The binder covered a patch of helix, strand and loop, with hydrophobic side chains set among charged ones, on a putative restriction endonuclease domain-containing protein from Streptomycetaceae. The sequence used may represent one domain of that protein.

Target sequence: MSVLTQEGFEELARAGEHVDESLRLEFIDGKIGEKAVPGGDHGRIIEWLTRLCIQANTEWWLYPDQGLRVETYRKGNARPDGCLAPSGTFVGQGEWASADGVLMVVEVTSGDSDTGHRDRVEKPRAYAETGIPVYLLVDRTTCEVKVHSQPDGERYEMVATVPFGKTVTLPEPVGMELDTEPLKNWVR

Starting minibinder, 68 residues: GPEIVYAVDLRTPDRMIRFADTEDAVAIIHIYDKNGEWLNGAVVDLDTDEIVDLDEPQERVANYKVPR

Folding the sequences together gives this model.
């Protein structure tokens, strides 16, 4: 009996995109999931973060549509809402890239229980196992920001949680302060 | 009909997606909206990444023909 592998998932995801090019599938902890369709407030949050990140370091870009291979042992696939890396990191890579060089991943919740659970529970483990230094979760349901850092190969050892309106630190290698007050305007 | 070796029904906030993989490296994909209404479907050759048949769901999935 075969278990769906990372390669098998990637084949199915590509096939699904031929049927409906709007499918945005991921594969976390051996389970296929679909990303919610983003709305305008979601996009405004990504635009806002992108501007802040490039202002902090002109060598960086927050890539909004780059799929990543994640999870060292199970080997899965994630589609973070934002992927902060030095400019040019993904040149020559396909739909599913190595997470090498990624400084931070961002997830913005969509309000549904399934993707919300993935963002709050499954992805912190998956991104930490992958060794991504910082995971920024913008939770529009609870109106909180969670900054996960210090991955140990299994989990993030540090999680800073602030309600919208407070300042939070994005630690090294990002190394910037985030004023979350504007997020109060983009919760729809 | 083709022998199915992997199948999953994926329920998401926006739609339901039914995947079936067969022994012949052919995927059967059916997509429904969140209310259960059919949106699209196809039979896709996984080796070539080509749609080899357009498939509308019937009461039984096994009744469609897999092209060669």
């Amino acid at each position: 009996m075969s278990v769906l592998t990372q390669e098998g998932f990637e084949e199915l995801a590509r096939a699904g995109e031929h049927v409906d090019e709007s499918l945005r599938l991921e594969f976390i902890d051996g389970k296929i999931g679909e990303k919610a369709v983003p709305g305008g407030d979601h996009g405004r949050i990504i635009e806002w973060l992108t501007r802040l990140c490039i202002q902090a370091n002109t060598e960086w870009w927050l890539y909004p549509d780059q799929g990543l291979r994640v999870e060292t042992y199970r080997k899965g696939n994630a589609r973070p809402d934002g992927c902060l890396a030095p400019s040019g990191t993904f040149v020559g890579q396909g739909e599913w890239a190595s997470a090498d060089g990624v400084l931070m991943v961002v997830e913005v919740t969509s309000g549904d229980s399934d993707t919300g659970h993935r963002d709050r529970v499954e992805k912190p483990r998956a991104y930490a196992e992958t060794g991504i230094p910082v995971y920024l979760l913008v939770d529009r349901t609870t109106c909180e920001v969670k900054v996960h850092s210090q991955p140990d190969g299994e989990r993030y050892e540090m999680v800073a949680t602030v309600p919208f309106g407070k300042t939070v630190t994005l630690p090294e290698p990002v190394g910037m302060e985030l004023d979350t007050e504007p997020l109060k305007n983009w919760v729809r | 009909g083709p022998e199915i070796v992997y199948a999953v029904d994926l329920r998401t906030p926006d739609r339901m997606i039914r995947f079936a993989d067969t022994e012949d490296a052919v995927a059967i994909i059916h997509i429904y909206d969140k209310n259960g209404e059919w949106l699209n479907g196809a039979v896709v050759d996984l080796d070539t990444d080509e749609i080899v048949d357009l498939d509308e769901p019937q009461e039984r999935v096994a009744n469609y023909k897999v092209p060669r």

All structures were computed, and every change in binding reflects a prediction about the variant's interface rather than a measurement.

At the start, binder I29, V44, L46, D49 and I51 lay against the target helix that includes E11, A15 and V19. Binder Y6, L10, I17 and F19 met hydrophobic target residues, while binder R15 formed salt bridges with target D20 and E34. Each step mutated the incumbent, meaning the best design so far, and was compared with it.

Step 1 was F19I, and here was the deal: it was predicted to bind far better than the start. On binder strand 2, the phenylalanine had rested against target L25, whereas isoleucine met target L12 and I32. Binder I29 also gained target L12, although binder Y6 lost target L4 and L12. The smaller, branched side chain probably fitted better between the target's helix and strand. This variant became the incumbent.

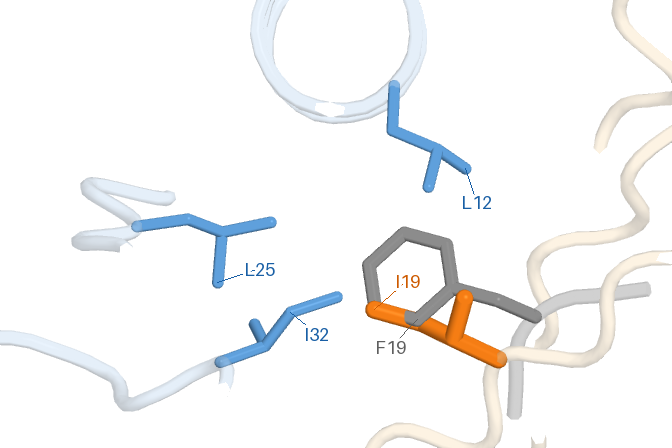
Binder F19I, with the old side chain in gray, the new one in orange, and target L12, L25 and I32 in blue. The close-ups each come from a single predicted structure, whose polar contacts are dashed; a bond that most other predictions lack is treated as absent in the text.

In step 2, the L10K variant was modelled as a far weaker binder than the incumbent. Leucine on strand 1 had covered target I32 and G33, but lysine only grazed target D114. A new salt bridge from binder D9 to target R118 apparently could not make up for the lost nonpolar packing. Binder L10 stayed.

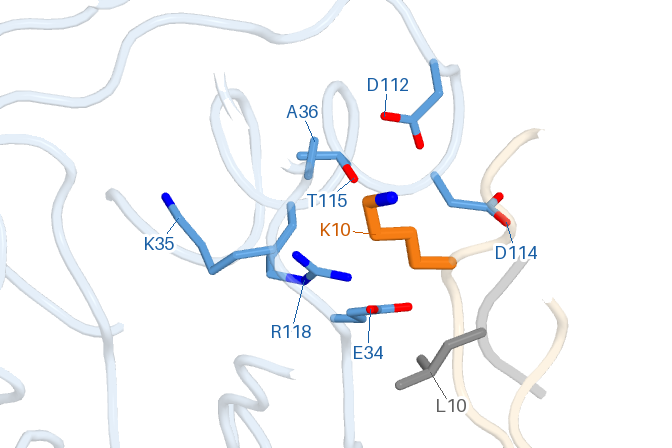
Binder L10K near target E34, D112, D114 and R118, with the old binder laid onto the new pose.

Given D21N, the step 3 variant was expected to roughly equal the incumbent in binding. Aspartate on strand 2 had only brushed target L4, and asparagine held no consistent contact. Removing the charge while staying polar seemed to offer little, and the mutation was not kept.

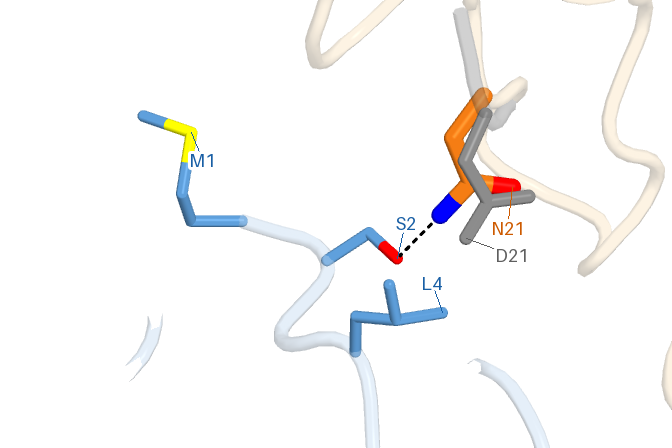
Binder D21N with target M1, S2 and L4.

Step 4 tried A27I, and the prediction was worse binding. Both side chains at this strand 3 position touched target L12, and binder T12 and R15 picked up contacts elsewhere. The extra bulk may have been awkward, but the contacts did not explain the decline. Alanine remained.

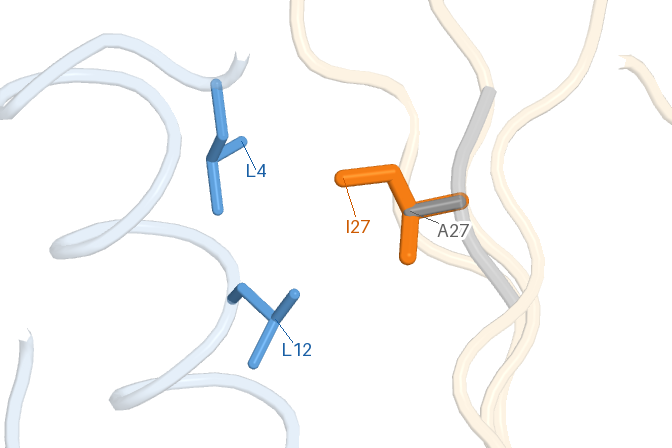
Binder A27I with target L4 and L12.

The R15F variant of step 5 was a far weaker binder than the incumbent in the prediction. Arginine on strand 2 had paired with target D20 and E34 and hydrogen-bonded to target S22. With phenylalanine, the binder could not be placed reliably. An aromatic ring cannot replace those bonds, which suggested that the acidic pair needed a positive partner. The arginine was retained.

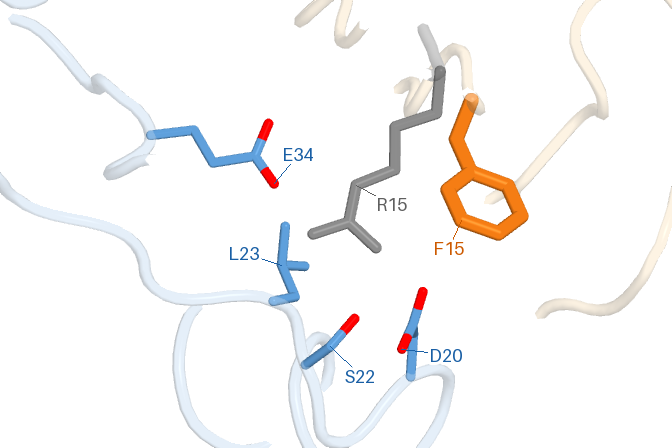
Binder R15F with target D20, S22, L23 and E34.

With I19K in step 6, binding was expected to fall far short of the incumbent's. Isoleucine had nestled against target L12 and I32, while the lysine variant had no dependable docking arrangement. The likely cost was burying a charge among hydrophobic side chains. The incumbent stood.

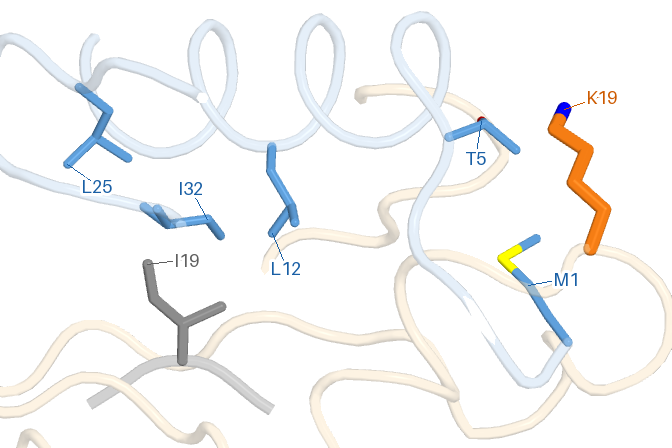
Binder I19K laid onto the earlier design's pose, near target L12, L25 and I32.

For step 7, D49I, the computed verdict was far worse binding. Aspartate on strand 5 had sat against the like-charged target E11 and made a backbone hydrogen bond to target R14. Isoleucine kept both contacts and removed the repulsion, so the contacts left the result unexplained. Perhaps a bulky, branched hydrophobe suited this charged spot poorly. It was discarded.

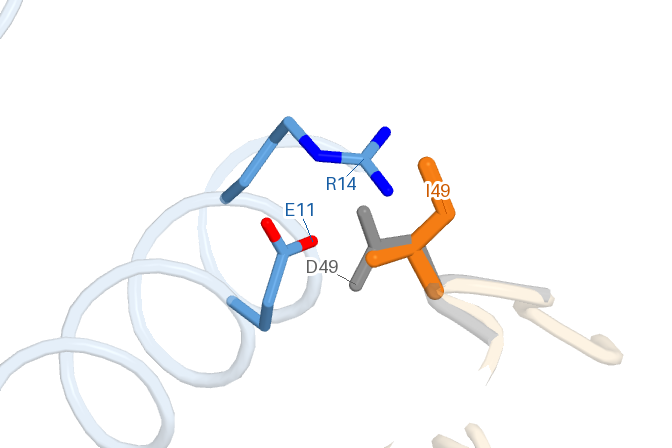
Binder D49I with target E11 and R14.

In step 8, the D49G variant was predicted to be a stronger binder than the incumbent. Glycine preserved the backbone hydrogen bond to target R14 and put no side chain against target E11. Read alongside D49I, this suggested that relieving the repulsion helped only when no bulk took the acid's place, though glycine's backbone freedom may also have mattered. The incumbent now carried F19I+D49G.

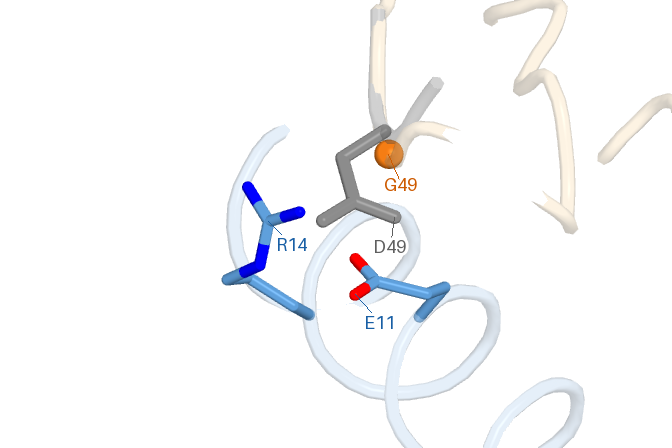
Binder D49G with target E11 and R14.

Given A42D, the step 9 variant was expected to fall short of the incumbent in binding. On strand 4, aspartate pressed more closely on target V19 than alanine had. However, binder I31 and N40 lost their packing on that valine and binder I29 lost target L12, while binder Y6 and V8 gained contacts. A carboxylate probably disturbed the nonpolar cluster around the valine. It was not kept.

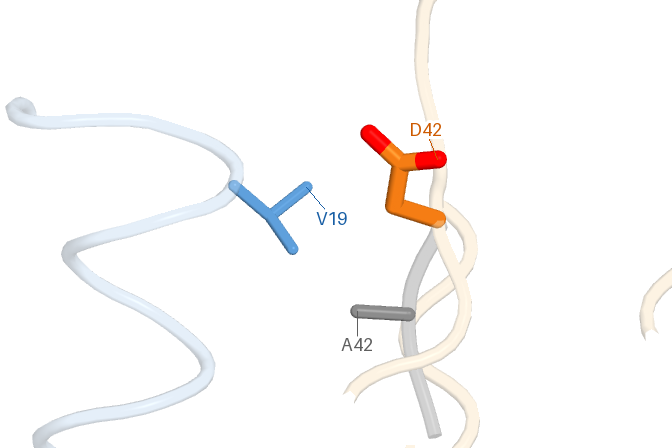
Binder A42D with target V19.

Step 10 combined A27M+G49E, and the pair was predicted to bind far worse. Methionine reached target L12 more fully than alanine had, but binder L46 lost that residue. Glutamate kept the backbone bond to target R14 and returned a negative charge beside target E11. Crowding and repulsion were both plausible, and their shares could not be separated. Both mutations were dropped.

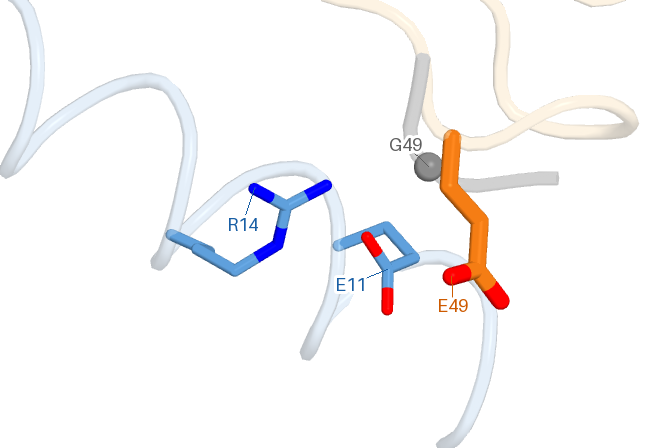
Binder G49E with target E11 and R14.

Step 11 repeated L10K on the current incumbent, and the variant was modelled as a weaker binder. Contact with target I32 and G33 again disappeared, and lysine merely skimmed target A36 and D112. In both backgrounds, lysine seemed to find no partner worth the exchange, so leucine stayed.

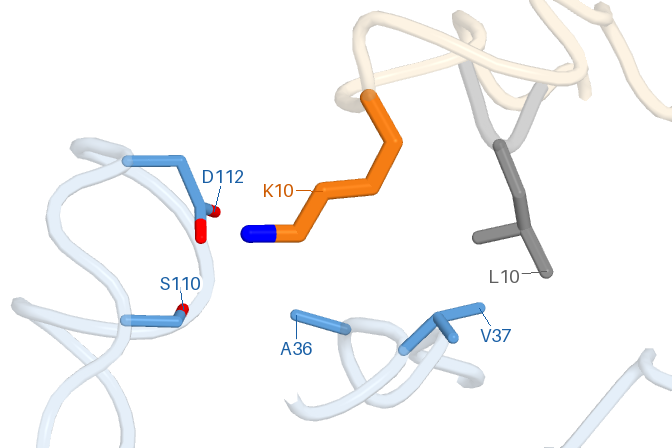
Binder L10K near target A36, V37, S110 and D112, with the old binder laid onto the new pose.

With I17E, the step 12 variant was expected to trail the incumbent in binding by a wide margin. Isoleucine on strand 2 had leaned on target L23, whereas the glutamate variant's placement was uncertain. An acid was presumably a poor match for that leucine, especially with target E34 in the vicinity. The incumbent was unchanged.

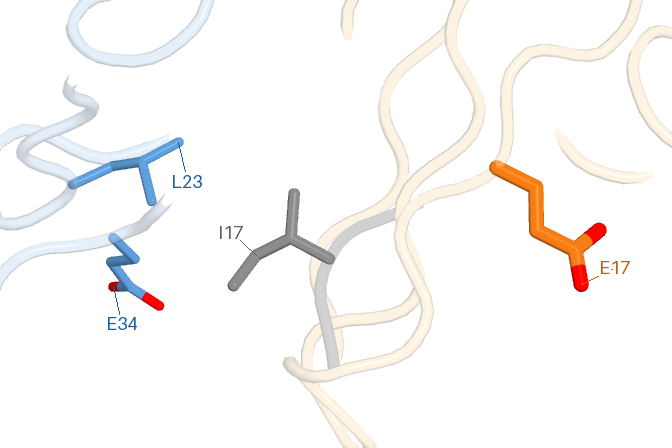
Binder I17E laid onto the earlier design's pose, with target L23 and E34.

Step 13 brought Y6I+D53N, and the computed result was worse binding. On strand 1, tyrosine's contact with target M1 gave way to isoleucine's with target L4. On strand 5, asparagine kept aspartate's hydrogen bond to target H18 but no longer packed against it. Either change could have been responsible, and neither was carried forward.

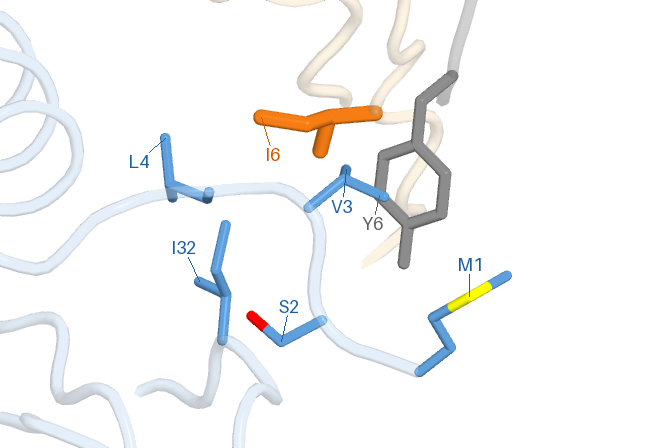
Binder Y6I with target M1, L4 and I32.

The I31K+A42V variant of step 14 was predicted to be a stronger binder than the incumbent. Lysine on strand 3 kept isoleucine's packing against target V19 and D20 and added a salt bridge to the aspartate, as a long aliphatic chain with a charged tip can. Valine settled against target H18 and V19, where alanine had hardly reached. Binder L10 lost target I32 and G33, and binder R15 lost its bond to target S22. This step alone could not apportion the gain, and both mutations entered the incumbent.

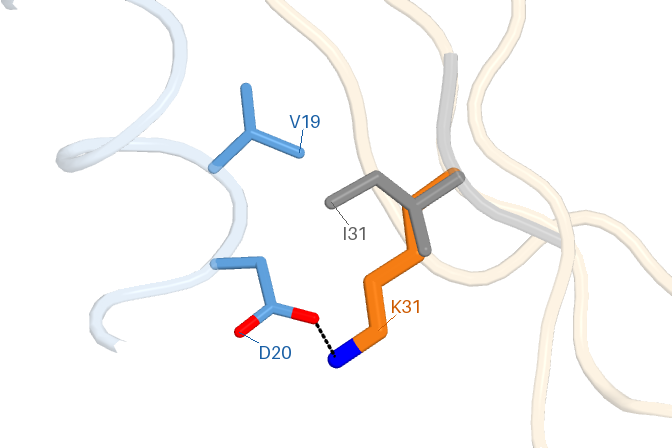
Binder I31K with target V19 and D20.

Given A25N in step 15, the variant was expected to about match the incumbent in binding. Neither residue at this strand 3 position engaged the target consistently, which probably explained the indifference, despite added contacts from binder Y6 and L46. Alanine was kept.

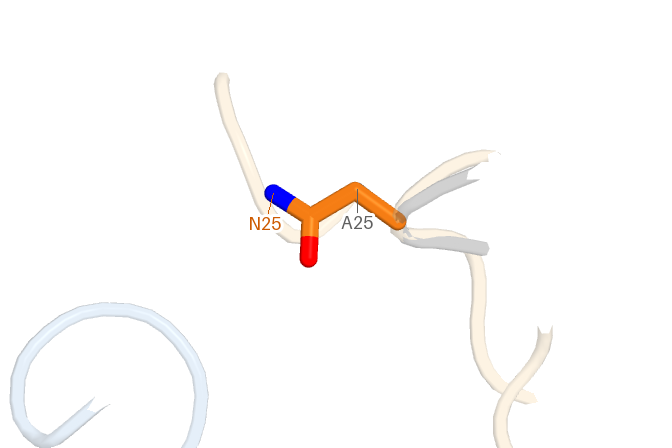
Binder A25N, with no target residue close enough to be drawn.

Step 16 was the reversion V42A, and it was predicted to bind about the same. Alanine made only glancing contact with target H18 and V19, so valine's fuller packing appeared dispensable. That pointed to I31K as the main source of the gain in step 14. The incumbent kept its valine.

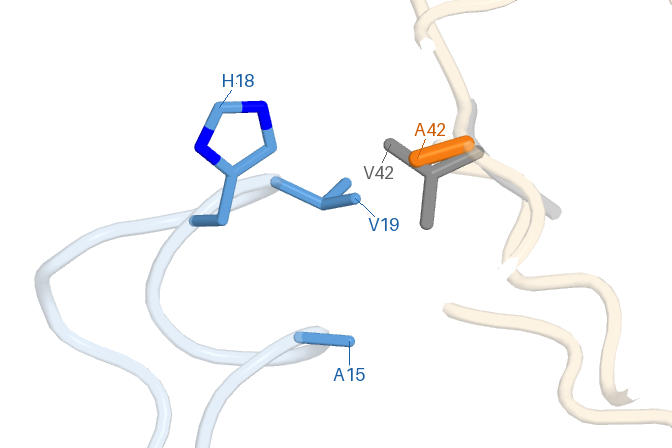
Binder V42A with target A15, H18 and V19.

In step 17, the D21I variant was modelled as a stronger binder than the incumbent. Where aspartate had scarcely reached target L4, isoleucine packed against target L4 and L12. Binder A27 also gained target L12, and binder L10 regained target G33. Since asparagine had made little difference in an earlier background, the benefit probably came from added hydrophobic surface more than from charge removal. The mutation was kept.

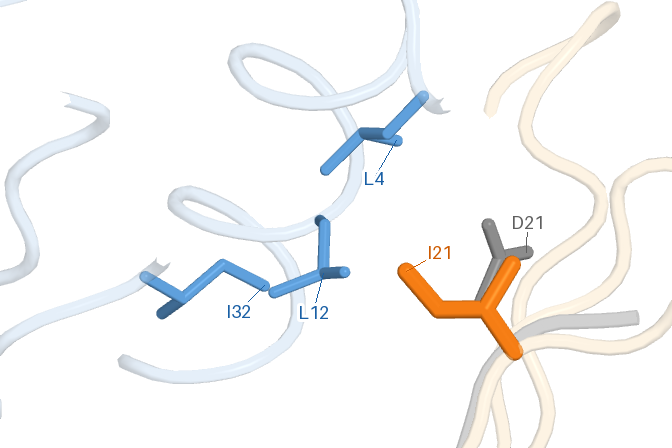
Binder D21I with target L4, L12 and I32.

The best design of the series carried F19I+D21I+I31K+A42V+D49G. It was predicted to bind far better than the start, with a confidently modelled interface.

Final sequence: GPEIVYAVDLRTPDRMIRIAITEDAVAIIHKYDKNGEWLNGVVVDLDTGEIVDLDEPQERVANYKVPR

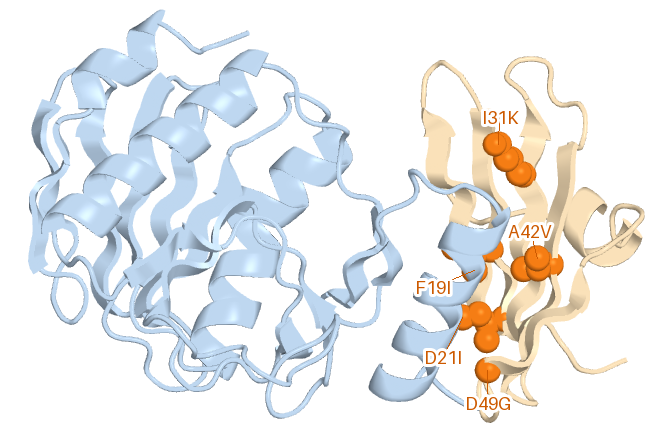
The whole final complex, with the target in pale blue, the binder in pale orange, and side chains that differ from the start as orange spheres.

Overall, the predictions favored aliphatic side chains along binder strand 2: I17 against target L23, I19 against target L12 and I32, and I21 against target L4 and L12. They favored positive charge where it could pair directly, with binder R15 bridging target D20 and E34 and binder K31 also engaging target D20. On the binder, leucine was preferred to lysine at position 10, alanine to isoleucine at 27, and glycine did best at 49, where the backbone bonded to target R14. Position 42 accepted alanine or valine. The predictions argued against lysine at binder positions 10 and 19, acids at 17 and 42, an aromatic in place of the arginine at 15, and acidic or bulky side chains at 49, beside target E11.